# Nanobody design against ribosomal protein bS18

A phenylalanine in a loop, close in sequence to a helical methionine, marked the binding site on the target, small ribosomal subunit protein bS18 from the Microgenomates group. All structures and binding effects described here were computed, not measured.

Target sequence: MEEVKTRSKKFCHFCKTRTEPRYFDMQSLRRHLSDRGRIVPKMRTGTCAKHQRIVGREIKRARHLAILPFTIRI

Starting nanobody (VHH): QVKLQESGGGLVQPGGSLRLSCASSVPVLSFLYMGWYRQAPGKQRELVAGITRSGRTKYADSVKGRFTISRDDAKNTVFLQMNSLTTEDTAVYYCNAFRILRGRLQFYWGQGTQVTVSS

Folding the sequences together gives this model.
Amino acid sequence: MEEVKTRSKKFCHFCKTRTEPRYFDMQSLRRHLSDRGRIVPKMRTGTCAKHQRIVGREIKRARHLAILPFTIRI
Amino acid sequence: QVKLQESGGGLVQPGGSLRLSCASSVPVLSFLYMGWYRQAPGKQRELVAGITRSGRTKYADSVKGRFTISRDDAKNTVFLQMNSLTTEDTAVYYCNAFRILRGRLQFYWGQGTQVTVSS
């Protein structure tokens, strides 16, 4: 029997604060990036589907601008 | 080991100017991105300005046209020139940077400098 740990907020941070993730605002993206630079799933952060789609778009923009790396794979 | 140290904060009248500095203990070009954030009492920390390694800049709408971020690579320092200040600019200003070290994202914050705009 496995126990699932809750690691995310119960409510979408962006909905609660009426903010949006932006590619030039690393603090808005930080919690949505693993330490290896992968996009964190919405279930882990509590992010709603709408804002998770925006997070993905903004992270991809940051990667294309060389602000963030593409996924680091060994 | 990486230290970011802000300076240049203080008390200023509305309409005045201040220049903030963020000195880095490592070369600023080792960062992919550096930025300034601010936090007013009772508010969330918000982005003010950011600069990429290549020199591309971005600003919050509330400061666009009044604030300028710049970088002196030889001095390992990032600046924020703040003009036409209003009381709504009163906050603690934080320097932030990140880089990749050994395949991992590393984020750094300074301790902050107080800016107070008051008559």

Residues are numbered sequentially along each chain, not by an antibody scheme. In the starting model, binder Y33, L47 and K58 gathered around that phenylalanine, target F24, while binder Y37 and W109 met target Q27. From CDR3, binder F98, I100, L105 and F107 covered a largely nonpolar surface that included target M26, L33, I67, L68, P69 and I72. Each variant was made from the current lead, initially this design, and compared with it.

1. Y33S in CDR1 was predicted to weaken binding. The tyrosine had rested against target M26 and I67 and hydrogen-bonded to the backbone of target F24. The serine variant could not be placed reliably, but so small a side chain probably left these nonpolar residues poorly covered.

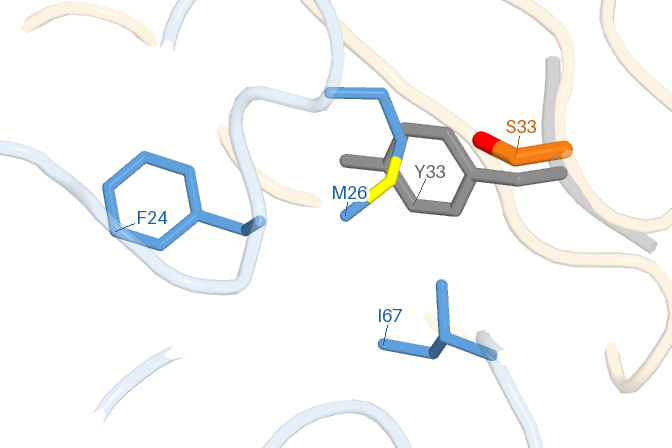
Y33S beside target F24, M26 and I67, with the old side chain in gray, the new one in orange and target residues in blue. Each close-up shows one of several predicted models, with close polar atoms joined by dashes; the text counts only contacts that most of the models share.

2. L105V in CDR3 was predicted to be deleterious. The leucine had lain against target L33 and P69, with a hydrogen bond between its backbone and that of target D35. The variant's binding geometry was uncertain; valine may have been too short to reach the same surface.

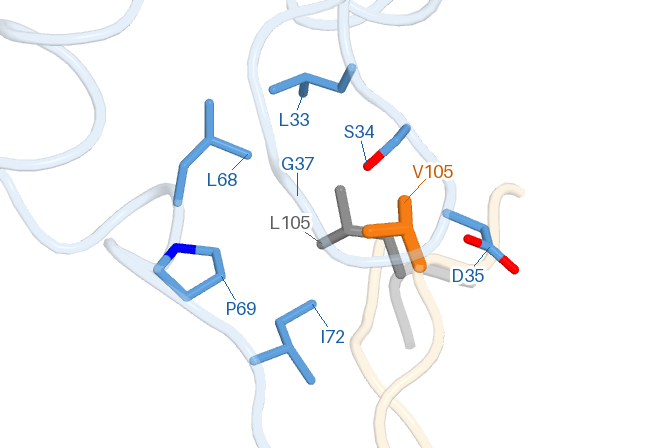
L105V with target L33, D35, P69 and their neighbors.

3. R102Y in CDR3 was predicted to be neutral and was not kept. The arginine had only grazed target R36, and the tyrosine found no lasting partner, suggesting that this side chain contributed little.

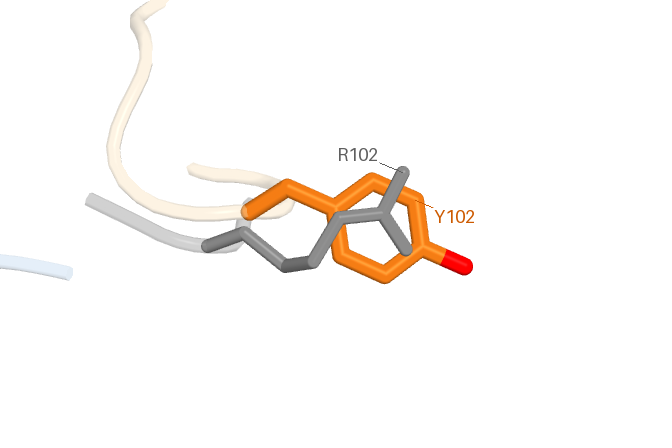
R102Y, with no target residue near enough to draw.

4. With L105G, predicted affinity decreased sharply. Glycine removed the whole side chain that had met target L33 and P69, and no dependable model of the complex emerged. Lost nonpolar contact and a more flexible CDR3 were both plausible causes.

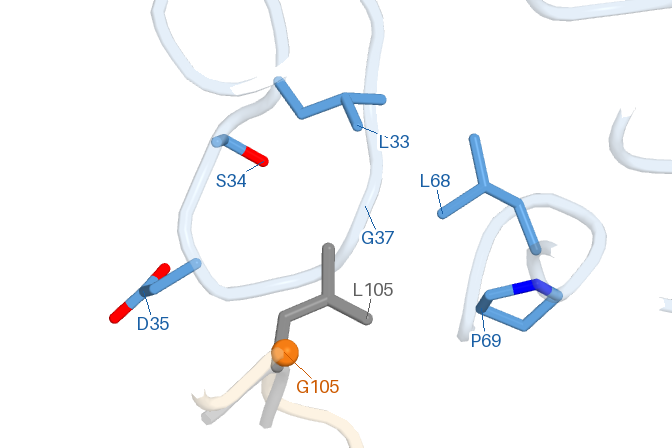
L105G laid onto the earlier design's pose, near target L33, D35 and P69.

5. R102L/G103V left predicted binding about the same, and neither change was retained. Binder L102 made no stable contact. At position 103, a backbone hydrogen bond to target R36 gave way to valine packing against target I72, possibly an even trade.

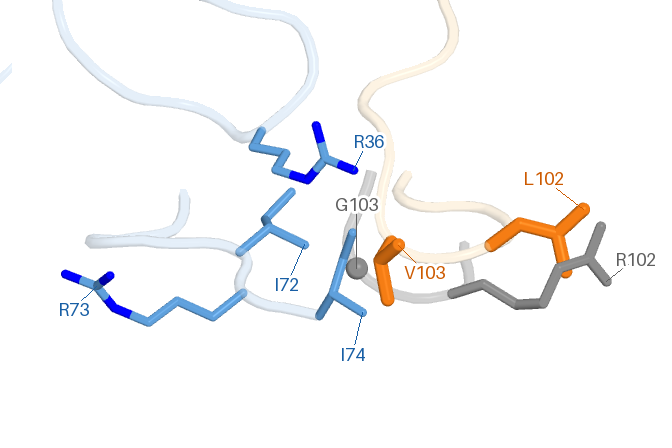
R102L/G103V with target R36, I72, R73 and I74.

6. L105Q scored below the current lead, and its contacts could not be assigned with confidence. Glutamine has enough length to replace leucine, so its polar amide was the likelier problem beside the nonpolar target L33 and P69.

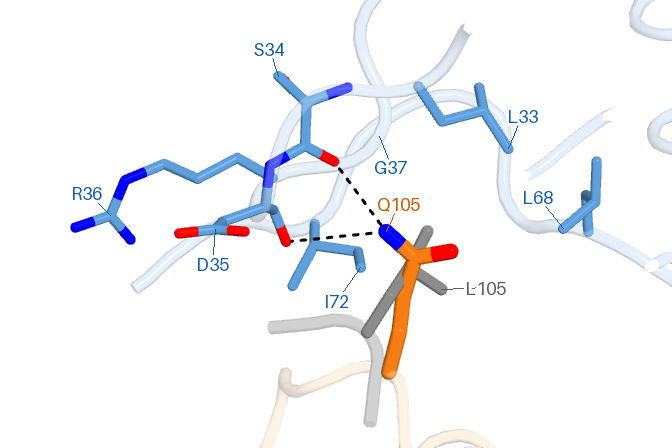
L105Q among target residues including L33, D35, L68 and I72.

7. Y33I was predicted to strengthen binding and became the current lead. Isoleucine gave up the hydrogen bond to the target F24 backbone but packed against F24, as well as target M26 and I67. Binder Y37 also lost its bond to the target M26 backbone. Together with the serine result, this suggested that close nonpolar fit mattered more at position 33 than a hydroxyl group.

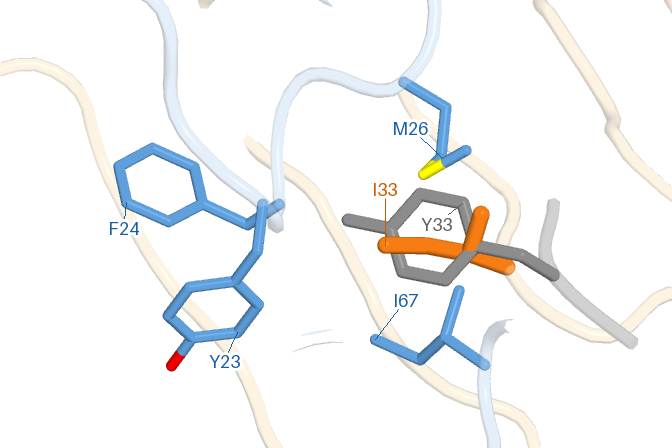
Y33I with target Y23, F24, M26 and I67.

8. L105F was predicted to be neutral, so the current lead stood. The ring kept the leucine's contacts with target L33 and I72 and added target R30, but the backbone bond to target D35 disappeared. Elsewhere, among other shifts, binder F107 reached target Q27 while binder I33 left target M26. Gains and losses apparently balanced.

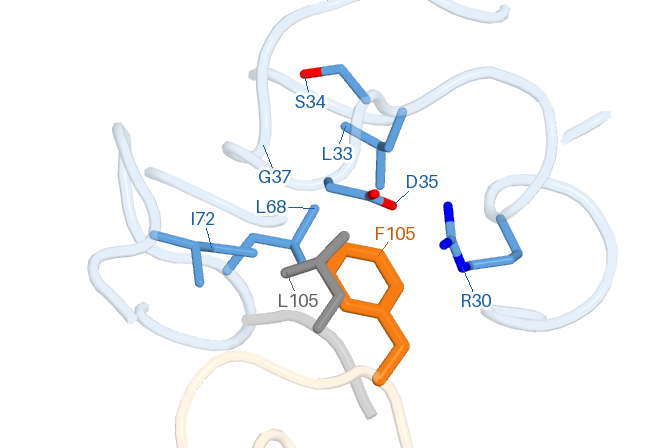
L105F with target R30, L33, D35, I72 and nearby residues.

9. K58E/L105F increased predicted affinity, and both changes were carried forward. In CDR2, E58 lay against target F24 as the lysine had, while binder F105 met target R30, L33, L68 and I72. Binder W109 gained a hydrogen bond to target Q27, although binder R104 lost its salt bridge to target D35. Since L105F alone had been neutral, K58E appeared to make the difference, at least alongside F105. A negative charge may have suited the neighborhood of target R22, though no direct salt bridge appeared.

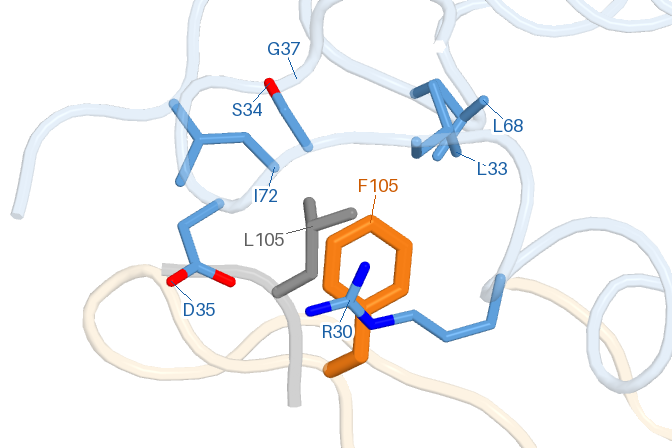
The L105F change of this pair, with target R30, L33, L68 and I72 among the residues drawn.

10. Predicted binding was weaker with R56D/F107I. Binder R56 had leaned on target F24, and binder F107 had spanned target M26, Q27 and R30. Both shorter replacements made only glancing contact, and the hydrogen bond from binder W109 to target Q27 was lost. Either change could have been responsible.

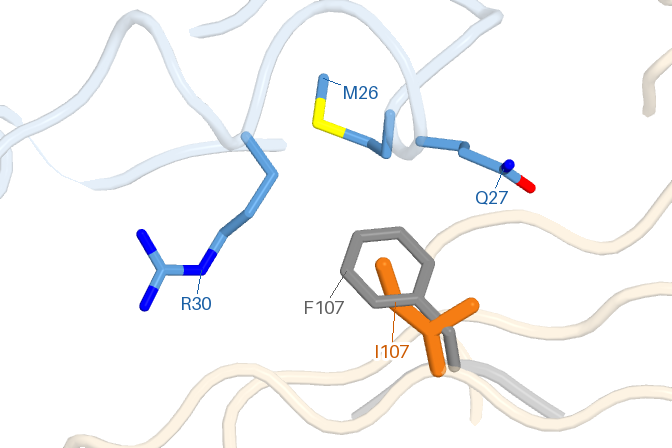
F107I facing target M26, Q27 and R30.

11. E58R/F98Q was predicted to be strongly deleterious. Binder R58 still touched target F24, and Q98 in CDR3 stayed on target M26 while adding hydrogen bonds to the target backbone at F24 and M26. However, binder W109 lost hold of target Q27, and binder I100 left target P69. The new bonds evidently did not compensate, but the charge reversal and the loss of the ring could not be judged separately.

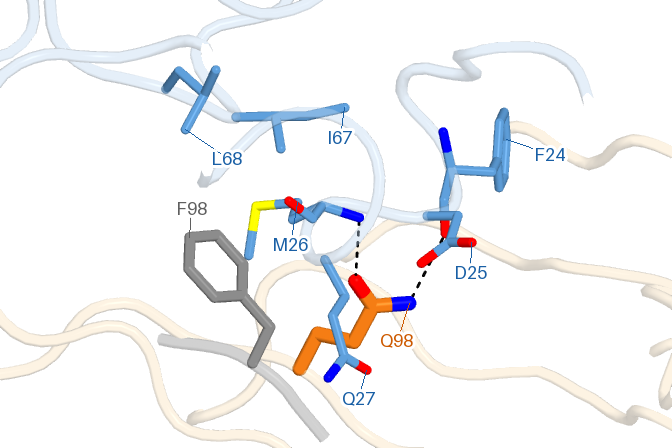
F98Q surrounded by target residues including F24, M26, I67 and L68.

12. T52N/F98I scored far below the current lead. In CDR2, T52 had sat against target F24, whereas asparagine only brushed target I67. Binder I98 kept contact with target M26, but the bond from binder W109 to target Q27 was again missing. The result was consistent with a need for a ring at position 98, although T52N could equally have caused it.

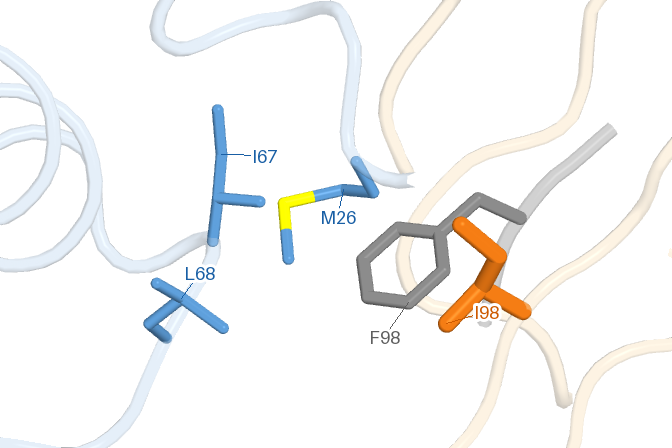
F98I with target M26, I67 and L68.

13. Y59F in CDR2 made little difference to predicted binding and was not adopted. A marginal contact with target R22 became a hydrogen bond from the binder backbone, and binder D61 formed a salt bridge with the same arginine. These added contacts did not explain the flat outcome.

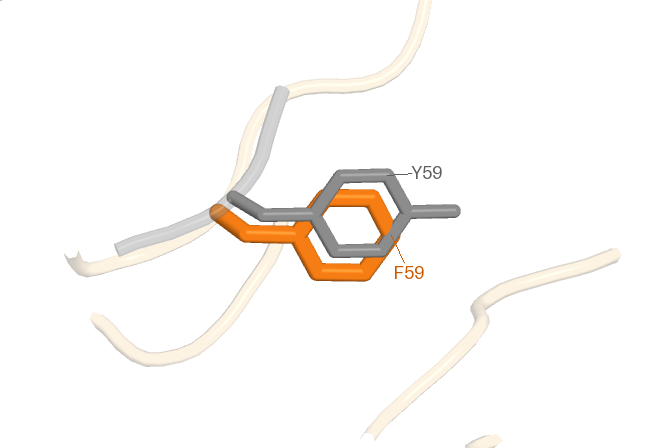
Y59F, with no target residue within drawing distance.

14. E58Y was predicted to weaken binding. Tyrosine kept the contact with target F24 and added target R22, but binder L32 left target I67 and binder W109 lost its bond to target Q27. Lysine, glutamate, arginine and tyrosine had all reached target F24 from this position, so the preference for glutamate more likely reflected charge than packing.

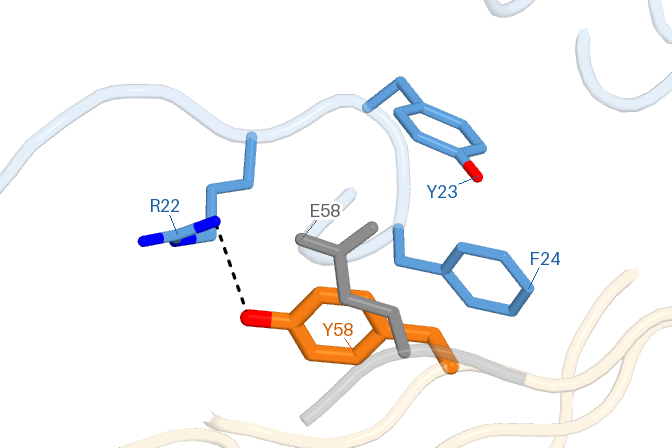
E58Y beside target R22, Y23 and F24.

15. L32K in CDR1 was predicted to be beneficial and became the current lead. Lysine preserved the leucine's contact with target I67 and added a hydrogen bond to the backbone of target A66. Binder N96 also gained a bond to target Q27. Lysine probably suited this spot because its hydrocarbon stem could cover a nonpolar side chain while its amine reached a backbone carbonyl.

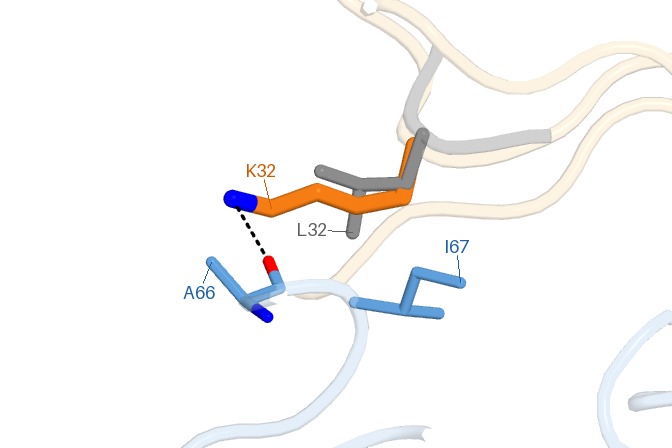
L32K next to target A66 and I67.

16. F107Y made predicted binding much weaker. The ring stayed on target M26 and Q27 but lost target R30. Binder N96 lost its bond to target Q27, and binder F98 no longer reached target L68. The added hydroxyl may have found no room against the target helix, displacing the ring and its neighbors.

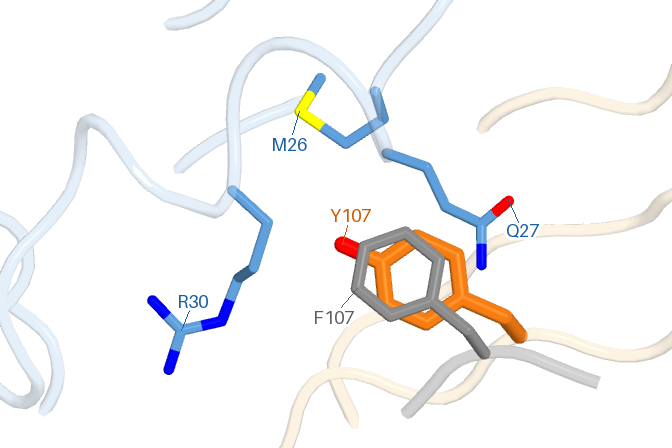
F107Y with target M26, Q27 and R30.

17. F98Y was predicted to be neutral, and phenylalanine was retained. Tyrosine still covered target M26 and I67, exchanging contact with target L68 for a hydrogen bond to the I67 backbone. Unlike at position 107, the hydroxyl apparently found a partner, which may explain why it was tolerated.

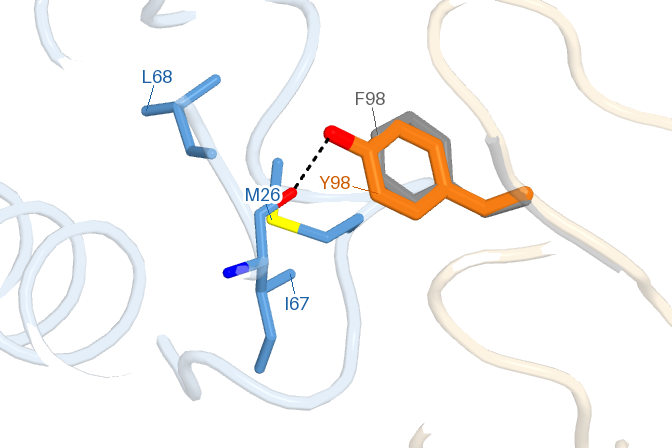
F98Y beside target M26, I67 and L68.

18. Y59K scored about level with the current lead and was not kept. Both residues hydrogen-bonded to target R22 through their own backbone, an interaction that requires no particular side chain.

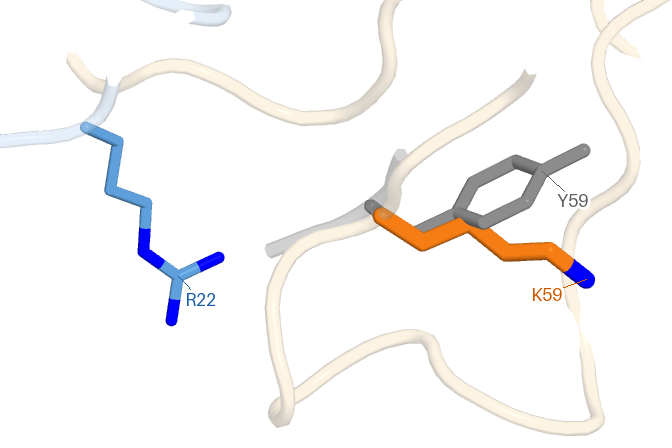
Y59K with target R22.

19. Y59D left predicted affinity essentially unchanged and was not carried forward. The backbone bond to target R22 persisted. With aromatic, positive and negative residues all behaving alike, the side chain at binder position 59 seemed unimportant.

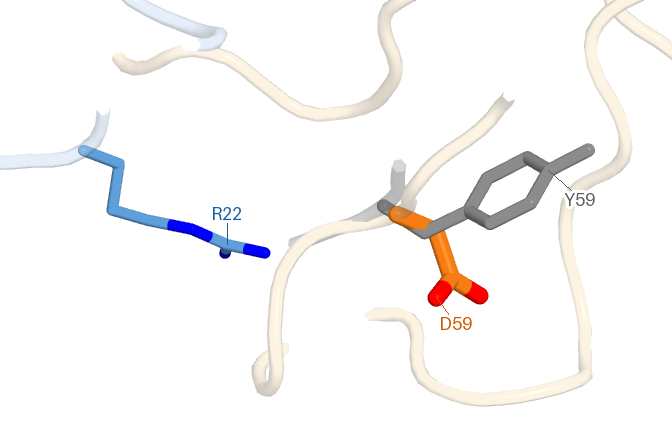
Y59D with target R22.

The best design was variant 15, which carried L32K/Y33I/K58E/L105F. Its predicted binding was far stronger than that of the starting nanobody, and its interface was modelled with confidence.

Final sequence: QVKLQESGGGLVQPGGSLRLSCASSVPVLSFKIMGWYRQAPGKQRELVAGITRSGRTEYADSVKGRFTISRDDAKNTVFLQMNSLTTEDTAVYYCNAFRILRGRFQFYWGQGTQVTVSS

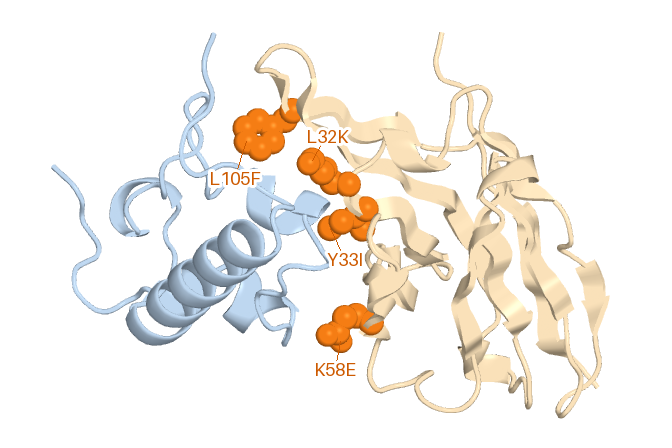
The final complex, with the target in pale blue, the binder in pale orange and the side chains of L32K/Y33I/K58E/L105F as orange spheres.

## What the predictions favored

The predictions favored a binder that covered target F24, M26, L33, I67 and L68 with well-fitting nonpolar side chains. At binder position 33, isoleucine did better than tyrosine, and serine did worse. Position 105 needed a large hydrophobic residue, either leucine or phenylalanine. Position 107 did best with phenylalanine against target M26, Q27 and R30, while position 98 accepted phenylalanine or tyrosine.

Around this core, the predictions favored lysine at binder position 32, reaching the target A66 backbone, and glutamate at 58, beside target F24. Hydrogen bonds from binder N96 and W109 to target Q27 looked worth preserving, since one or the other vanished in several variants with weaker predicted binding. Binder positions 59 and 102 tolerated every residue tried.

The changes to avoid were small or polar residues at binder position 105, serine at 33, and tyrosine at 58 or 107. Removing the ring at 98 or 107 also looked risky, though it was only tried alongside other changes. Extra hydrogen bonds alone were no guarantee of higher predicted affinity.